User: The target is a MarR family transcriptional regulator: MALSNDERDLLKLVAQAGRPVWMSDYFPVLNPAEPGMDENHPGHEAWTERQMDWYGVSISLRKRGLVRVVVPADGSRGDLVEPTDEGRVALAVADA
The starting minibinder is: MLTEEEKVREVMREVRDEFNNDPKFKDPAYAKARVDEIMDEYGLNDLSRYRVRNFFMILFVFRAPFDNRKITEKQLQKLVELDLQL

The two are predicted to dock like this:
Amino acid sequence: MALSNDERDLLKLVAQAGRPVWMSDYFPVLNPAEPGMDENHPGHEAWTERQMDWYGVSISLRKRGLVRVVVPADGSRGDLVEPTDEGRVALAVADA
Amino acid sequence: MLTEEEKVREVMREVRDEFNNDPKFKDPAYAKARVDEIMDEYGLNDLSRYRVRNFFMILFVFRAPFDNRKITEKQLQKLVELDLQL
């Protein structure tokens, strides 16, 4: 039932939107690239690994029923999601 | 005969290879159509297609600001494991 810190951070952004959102739009906000980053940058591998972690967090929220899919992925965008009642409760508990 | 999971793994590898090596994959319309063709060739079921579509989307999230970004074998395997959780 408890949210990880990453789950809480992503779920909070989804809940604060006030409308359905694509969770993948938040990955660059949660894990910004360094200015001028390219594949030769010393941090690029760590950045890529962290982006994959955020993708995993988005999957976890969906599997745990904390968000629901409003429009499923169609090959150009990911799932459009909104919080479930369970997601809102979990977030309120985490913020308490 | 390939299992459904083996088909998904093969499709994701083919998509990654074309993403890495085919300049036409920069055009989203071309890339989407090409991914559909590959999925059709393997006869993927609906869940598998959903997994591949999520995989395809995340590659573009990873494309970063650099046109020459490539997805390594290690990164492919990690993404496959994540998508199979869907």
Where do they meet?

Expert: The binder's third and fourth helices cover a helical target surface around F27, M52 and Y55. The third also reaches the target loop from P72 to D79, while the binder's connecting loop lies near target M37 and T48. All structures and binding outcomes here are computational estimates, not measurements.

User: What do R53->Y and I58->M do together?

Expert: In the binder's third helix, R53 rests against target D74 and G75, and I58 against target F27 and Y55. Predicted binding is much stronger, and this variant becomes the working design. Both new residues keep those partners, and Y53 adds target A73. The ring may cover the loop better, and flexible methionine may fit better between the aromatics, but their contributions cannot be separated here.

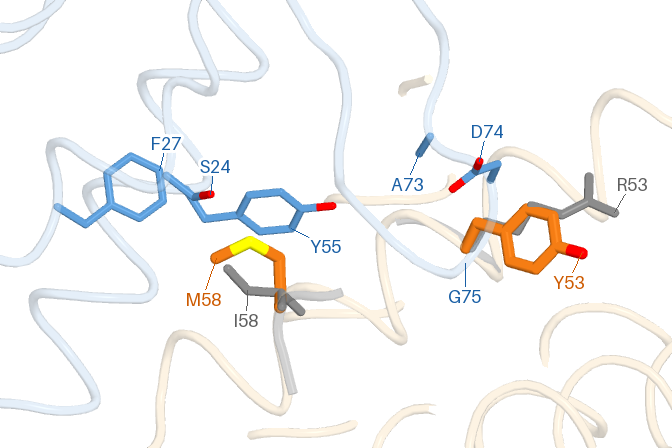
R53->Y and I58->M near target F27, Y55 and A73 to G75, with old side chains gray, new ones orange and target residues blue. Only one of the repeated predictions is pictured each time, with dashes for its possible hydrogen bonds; the description keeps to bonds found in a majority of the models.

User: What about D67->K in the binder's loop?

Expert: D67 hydrogen-bonds to target H44 and sits near the like-charged target E39. The variant ranks worse, so D67 stays. Lysine finds no steady partner despite the nearby acid, and binder D83 loses its hold on target Y55, so the cost may be indirect.

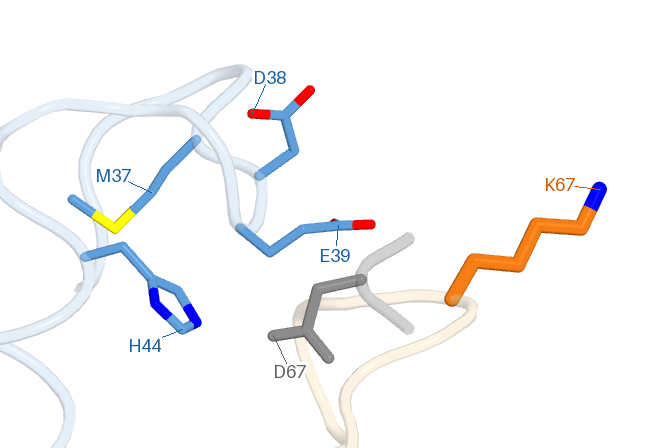
D67->K near target E39 and H44.

User: And R69->G in the same loop?

Expert: R69 lies against target H44. Predicted binding is essentially unchanged, and the mutation is not kept. Glycine only grazes target E39 and H44, suggesting that the arginine contributes little here.

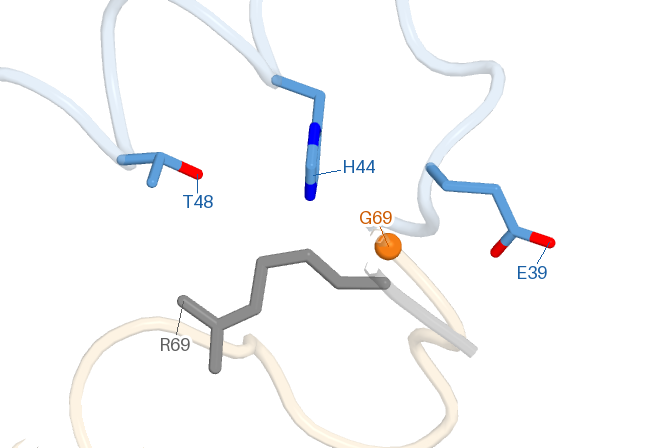
R69->G near target E39, H44 and T48.

User: How does D67->P fare?

Expert: This also removes the aspartate that bonds to target H44. It ranks about level with the working design, which stands. Proline has no lasting target contact, though binder P65 now meets target W47. The aspartate's hydrogen bond appears dispensable.

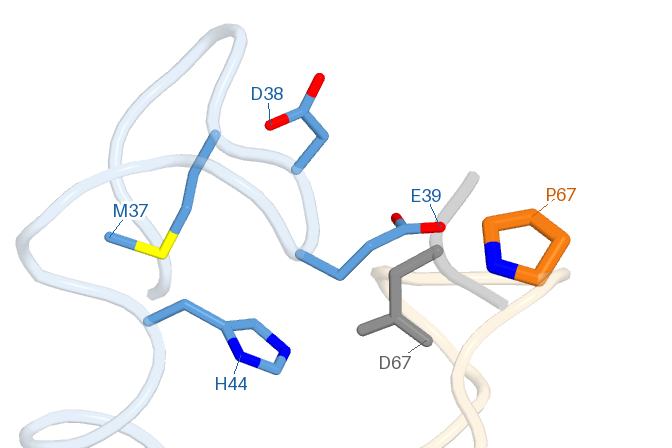
D67->P near target M37, E39 and H44.

User: What happens with M58->L?

Expert: Binder M58 touches target F27 and Y55. Predicted binding is much weaker with leucine, so methionine remains. L58 keeps Y55 but loses F27, and binder D83 parts from target Y55. An unbranched chain probably fits this aromatic patch better.

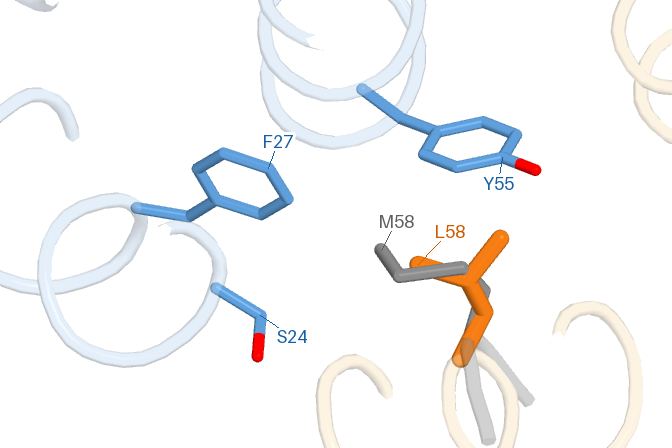
M58->L near target S24, F27 and Y55.

User: What about D67->T with D83->L?

Expert: D67 bonds to target H44, while D83, in the fourth helix, hydrogen-bonds to target Y55. The pair ranks worse and is dropped. T67 has no steady partner, and L83 touches Y55 without bonding. Since proline is tolerated at 67, the lost Y55 bond is a plausible cause, though neither mutation is isolated.

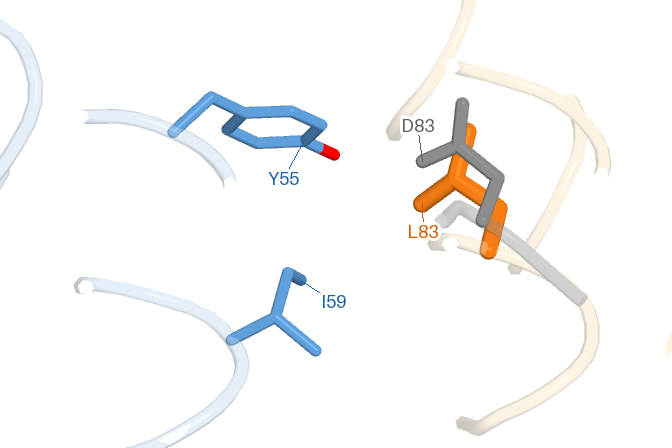
D83->L near target Y55 and I59.

User: And M57->A with D67->L?

Expert: M57, in the third helix, lies along target G75, S76 and R77, and D67 bonds to target H44. Predicted binding stays about the same, and neither mutation is adopted. A57 only brushes the target loop and L67 makes no stable contact, so neither original side chain seems essential.

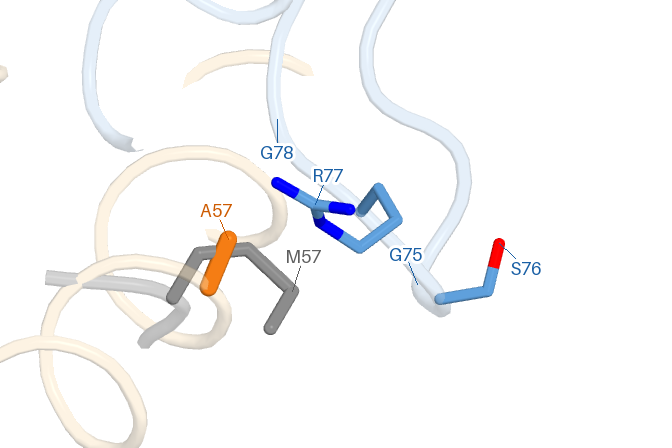
M57->A beside target G75 to G78.

User: What does Y50->N do?

Expert: Y50, in the third helix, hydrogen-bonds to target R62 and D79 and presses against target P72, A73 and D79. Predicted binding is sharply reduced, so tyrosine stays. Asparagine preserves the hydrogen bonds but loses the packing, which suggests that the ring's broad surface is what matters.

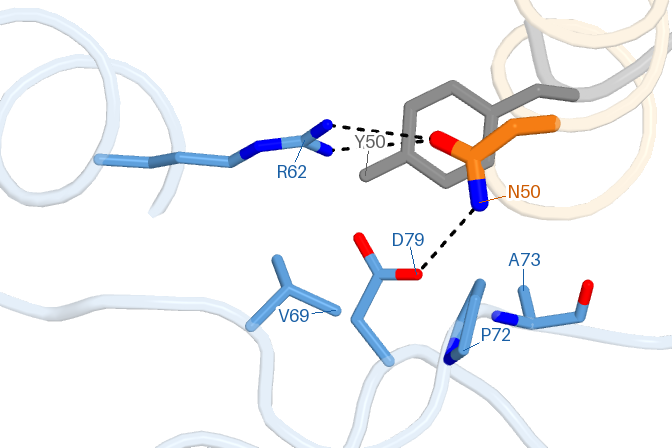
Y50->N near target R62, P72, A73 and D79.

User: How about F62->L?

Expert: F62, in the third helix, sits against target Q51 and M52. This variant ranks better and becomes the working design. Leucine keeps both partners, while binder V61 gains target Q51 and binder M57 shifts toward target S24. A smaller hydrophobic side chain may let the helix settle more comfortably.

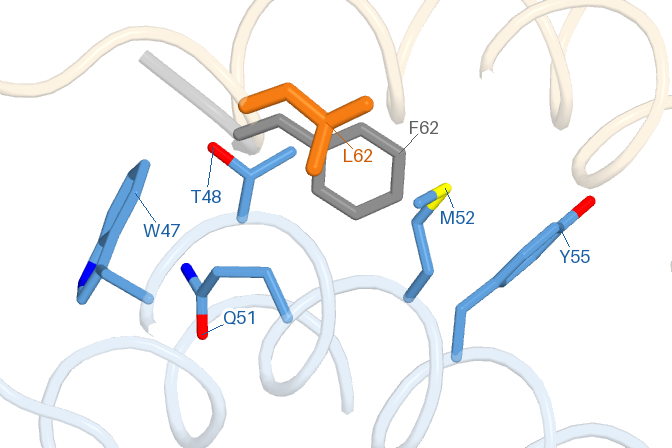
F62->L near target T48, Q51 and M52.

User: What comes of N54->H with R69->V?

Expert: N54, in the third helix, skims target Y55, A73 and D79. R69 now touches target H44 and hydrogen-bonds to target T48. There is little change in predicted binding, so the working design stands. H54 meets A73 and bonds to D79, while V69 keeps only H44. Gains and losses may cancel.

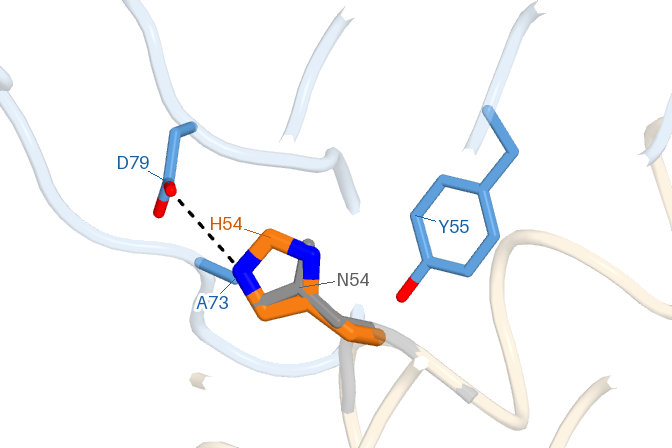
N54->H near target Y55, A73 and D79.

User: And R69->E alone?

Expert: This reverses the charge of the residue contacting target H44 and T48. Predicted binding is weaker, and arginine is retained. Glutamate bonds to H44 but not T48, and binder V61 loses target F27 and Q51. Because glycine is tolerated at 69, adding negative charge near target E39 may matter more than losing arginine.

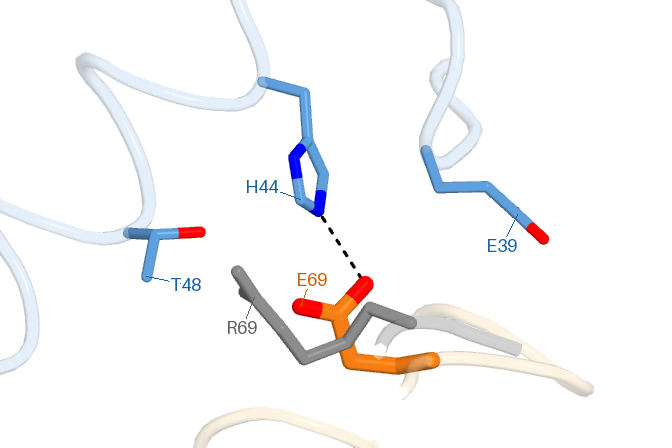
R69->E near target E39, H44 and T48.

User: What if R69->V comes with N68->G?

Expert: In the binder's loop, N68 has a backbone hydrogen bond with target E39, and R69 contacts target H44 and T48. The variant ranks worse and is set aside. G68 and V69 make only glancing contact with the target. Glycine may loosen the loop, although its effect is not seen alone.

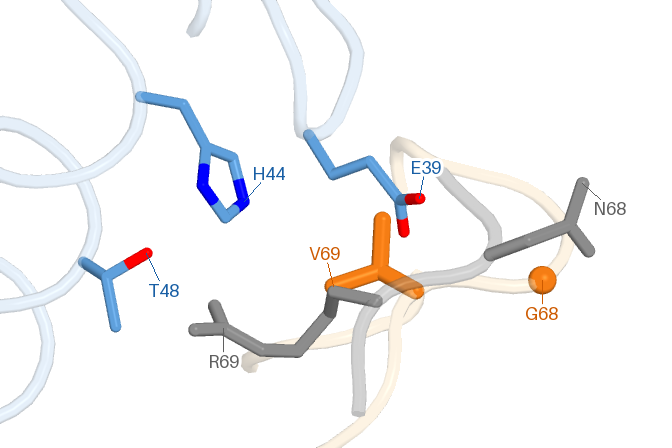
N68->G and R69->V near target E39, H44 and T48.

User: How do A64->W and R69->K fare?

Expert: A64 ends the third helix against target W47, while R69 engages target H44 and T48. Predicted binding is reduced, so neither is carried forward. K69 bonds to both H44 and T48, but W64 finds no steady contact and binder V61 loses target F27 and Q51. Tryptophan may be too bulky here, though lysine could share the blame.

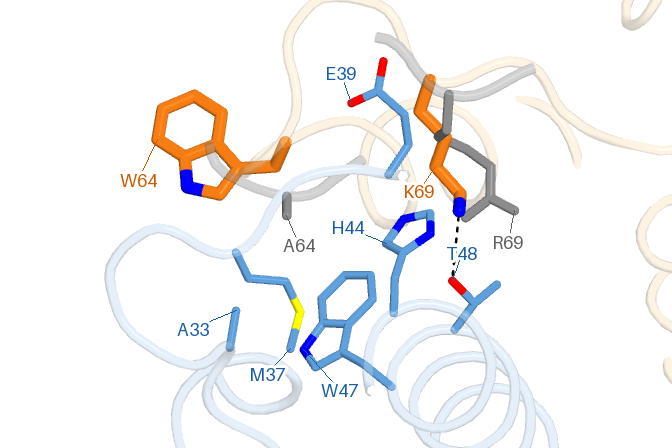
A64->W and R69->K near target H44, W47 and T48.

User: What about N54->W with K78->R?

Expert: N54 scarcely reaches the target, while K78, in the fourth helix, lies on target M52 and forms a salt bridge with target E49. This pair ranks far worse and is dropped. W54 contacts target Y55, S58, I59 and D79, and R78 bridges to target D53 instead. However, binder V61 and L62 lose target Q51 and M52, respectively. The larger side chains may displace the central packing.

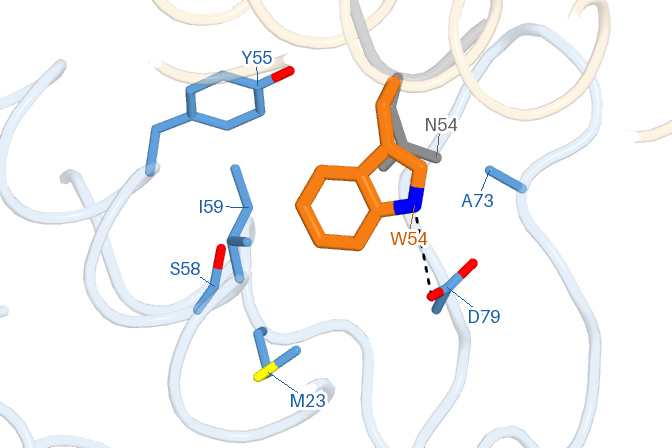
N54->W near target Y55, S58, I59 and D79.

User: And F56->L with F66->Y?

Expert: F56, in the third helix, touches target G75, and F66, in the loop, touches target G36. Predicted binding is improved, making this the working design. L56 keeps G75. Y66 nestles against target M37, D38 and H44, hydrogen-bonding to H44 and the backbone of target E39. Its hydroxyl plausibly anchors the loop, but the gain belongs to the pair.

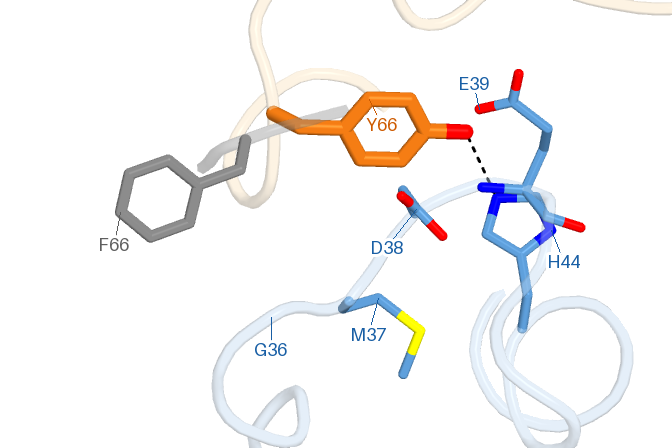
F66->Y near target G36 to E39 and H44.

User: What do P65->D and K74->M do?

Expert: P65, in the loop, sits against target A33, M37 and W47. K74, in the fourth helix, forms a salt bridge with target E45. Predicted binding is far weaker, and both originals stay. No reliable bound arrangement emerges, so the new contacts are unknown. Placing a charge in a hydrophobic patch, freeing the loop or removing the salt bridge could each contribute.

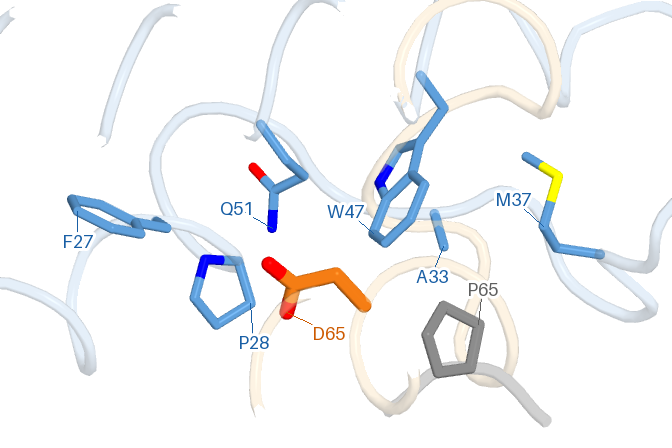
P65->D, laid onto the earlier design's pose, near target A33, M37 and W47.

User: Which design ranks best overall?

Expert: The one carrying R53->Y, F56->L, I58->M, F62->L and F66->Y. It ranks far better than the start, with a confidently predicted interface.
Its sequence is: MLTEEEKVREVMREVRDEFNNDPKFKDPAYAKARVDEIMDEYGLNDLSRYRVYNFLMMLFVLRAPYDNRKITEKQLQKLVELDLQL

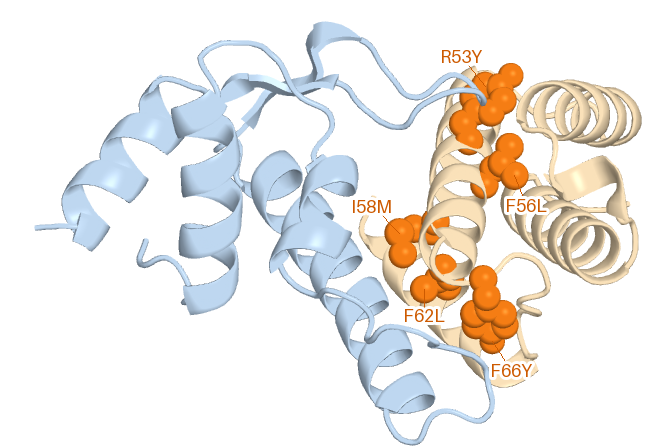
The final complex, with the target pale blue, the binder pale orange and side chains that differ from the start as orange spheres.

User: What does this target want from a binder?

Expert: The predictions favor tyrosines at binder positions 50 and 53, covering the target loop from P72 to D79. Over target F27, Q51, M52 and Y55, they favor flexible methionine at 58 and leucine at 62, alongside binder L79 and L82. In the binder's loop, the preferred arrangement has proline at 65 against target W47 and a hydrogen-bonding tyrosine at 66. Binder K74 and K78 pair with target acids. Support for positions 53, 65, 66, 74 and 78 comes only from paired mutations.

Binder positions 57, 67 and 69 tolerate some change, but the predictions disfavor lysine at 67, glutamate at 69, leucine at 58 and losing the ring at 50. More tentatively, they argue against tryptophan at 54 or 64, aspartate at 65, glycine at 68 and leucine at 83. Side chains that fit without disturbing their neighbors appear to serve better than ones that simply touch more of the target.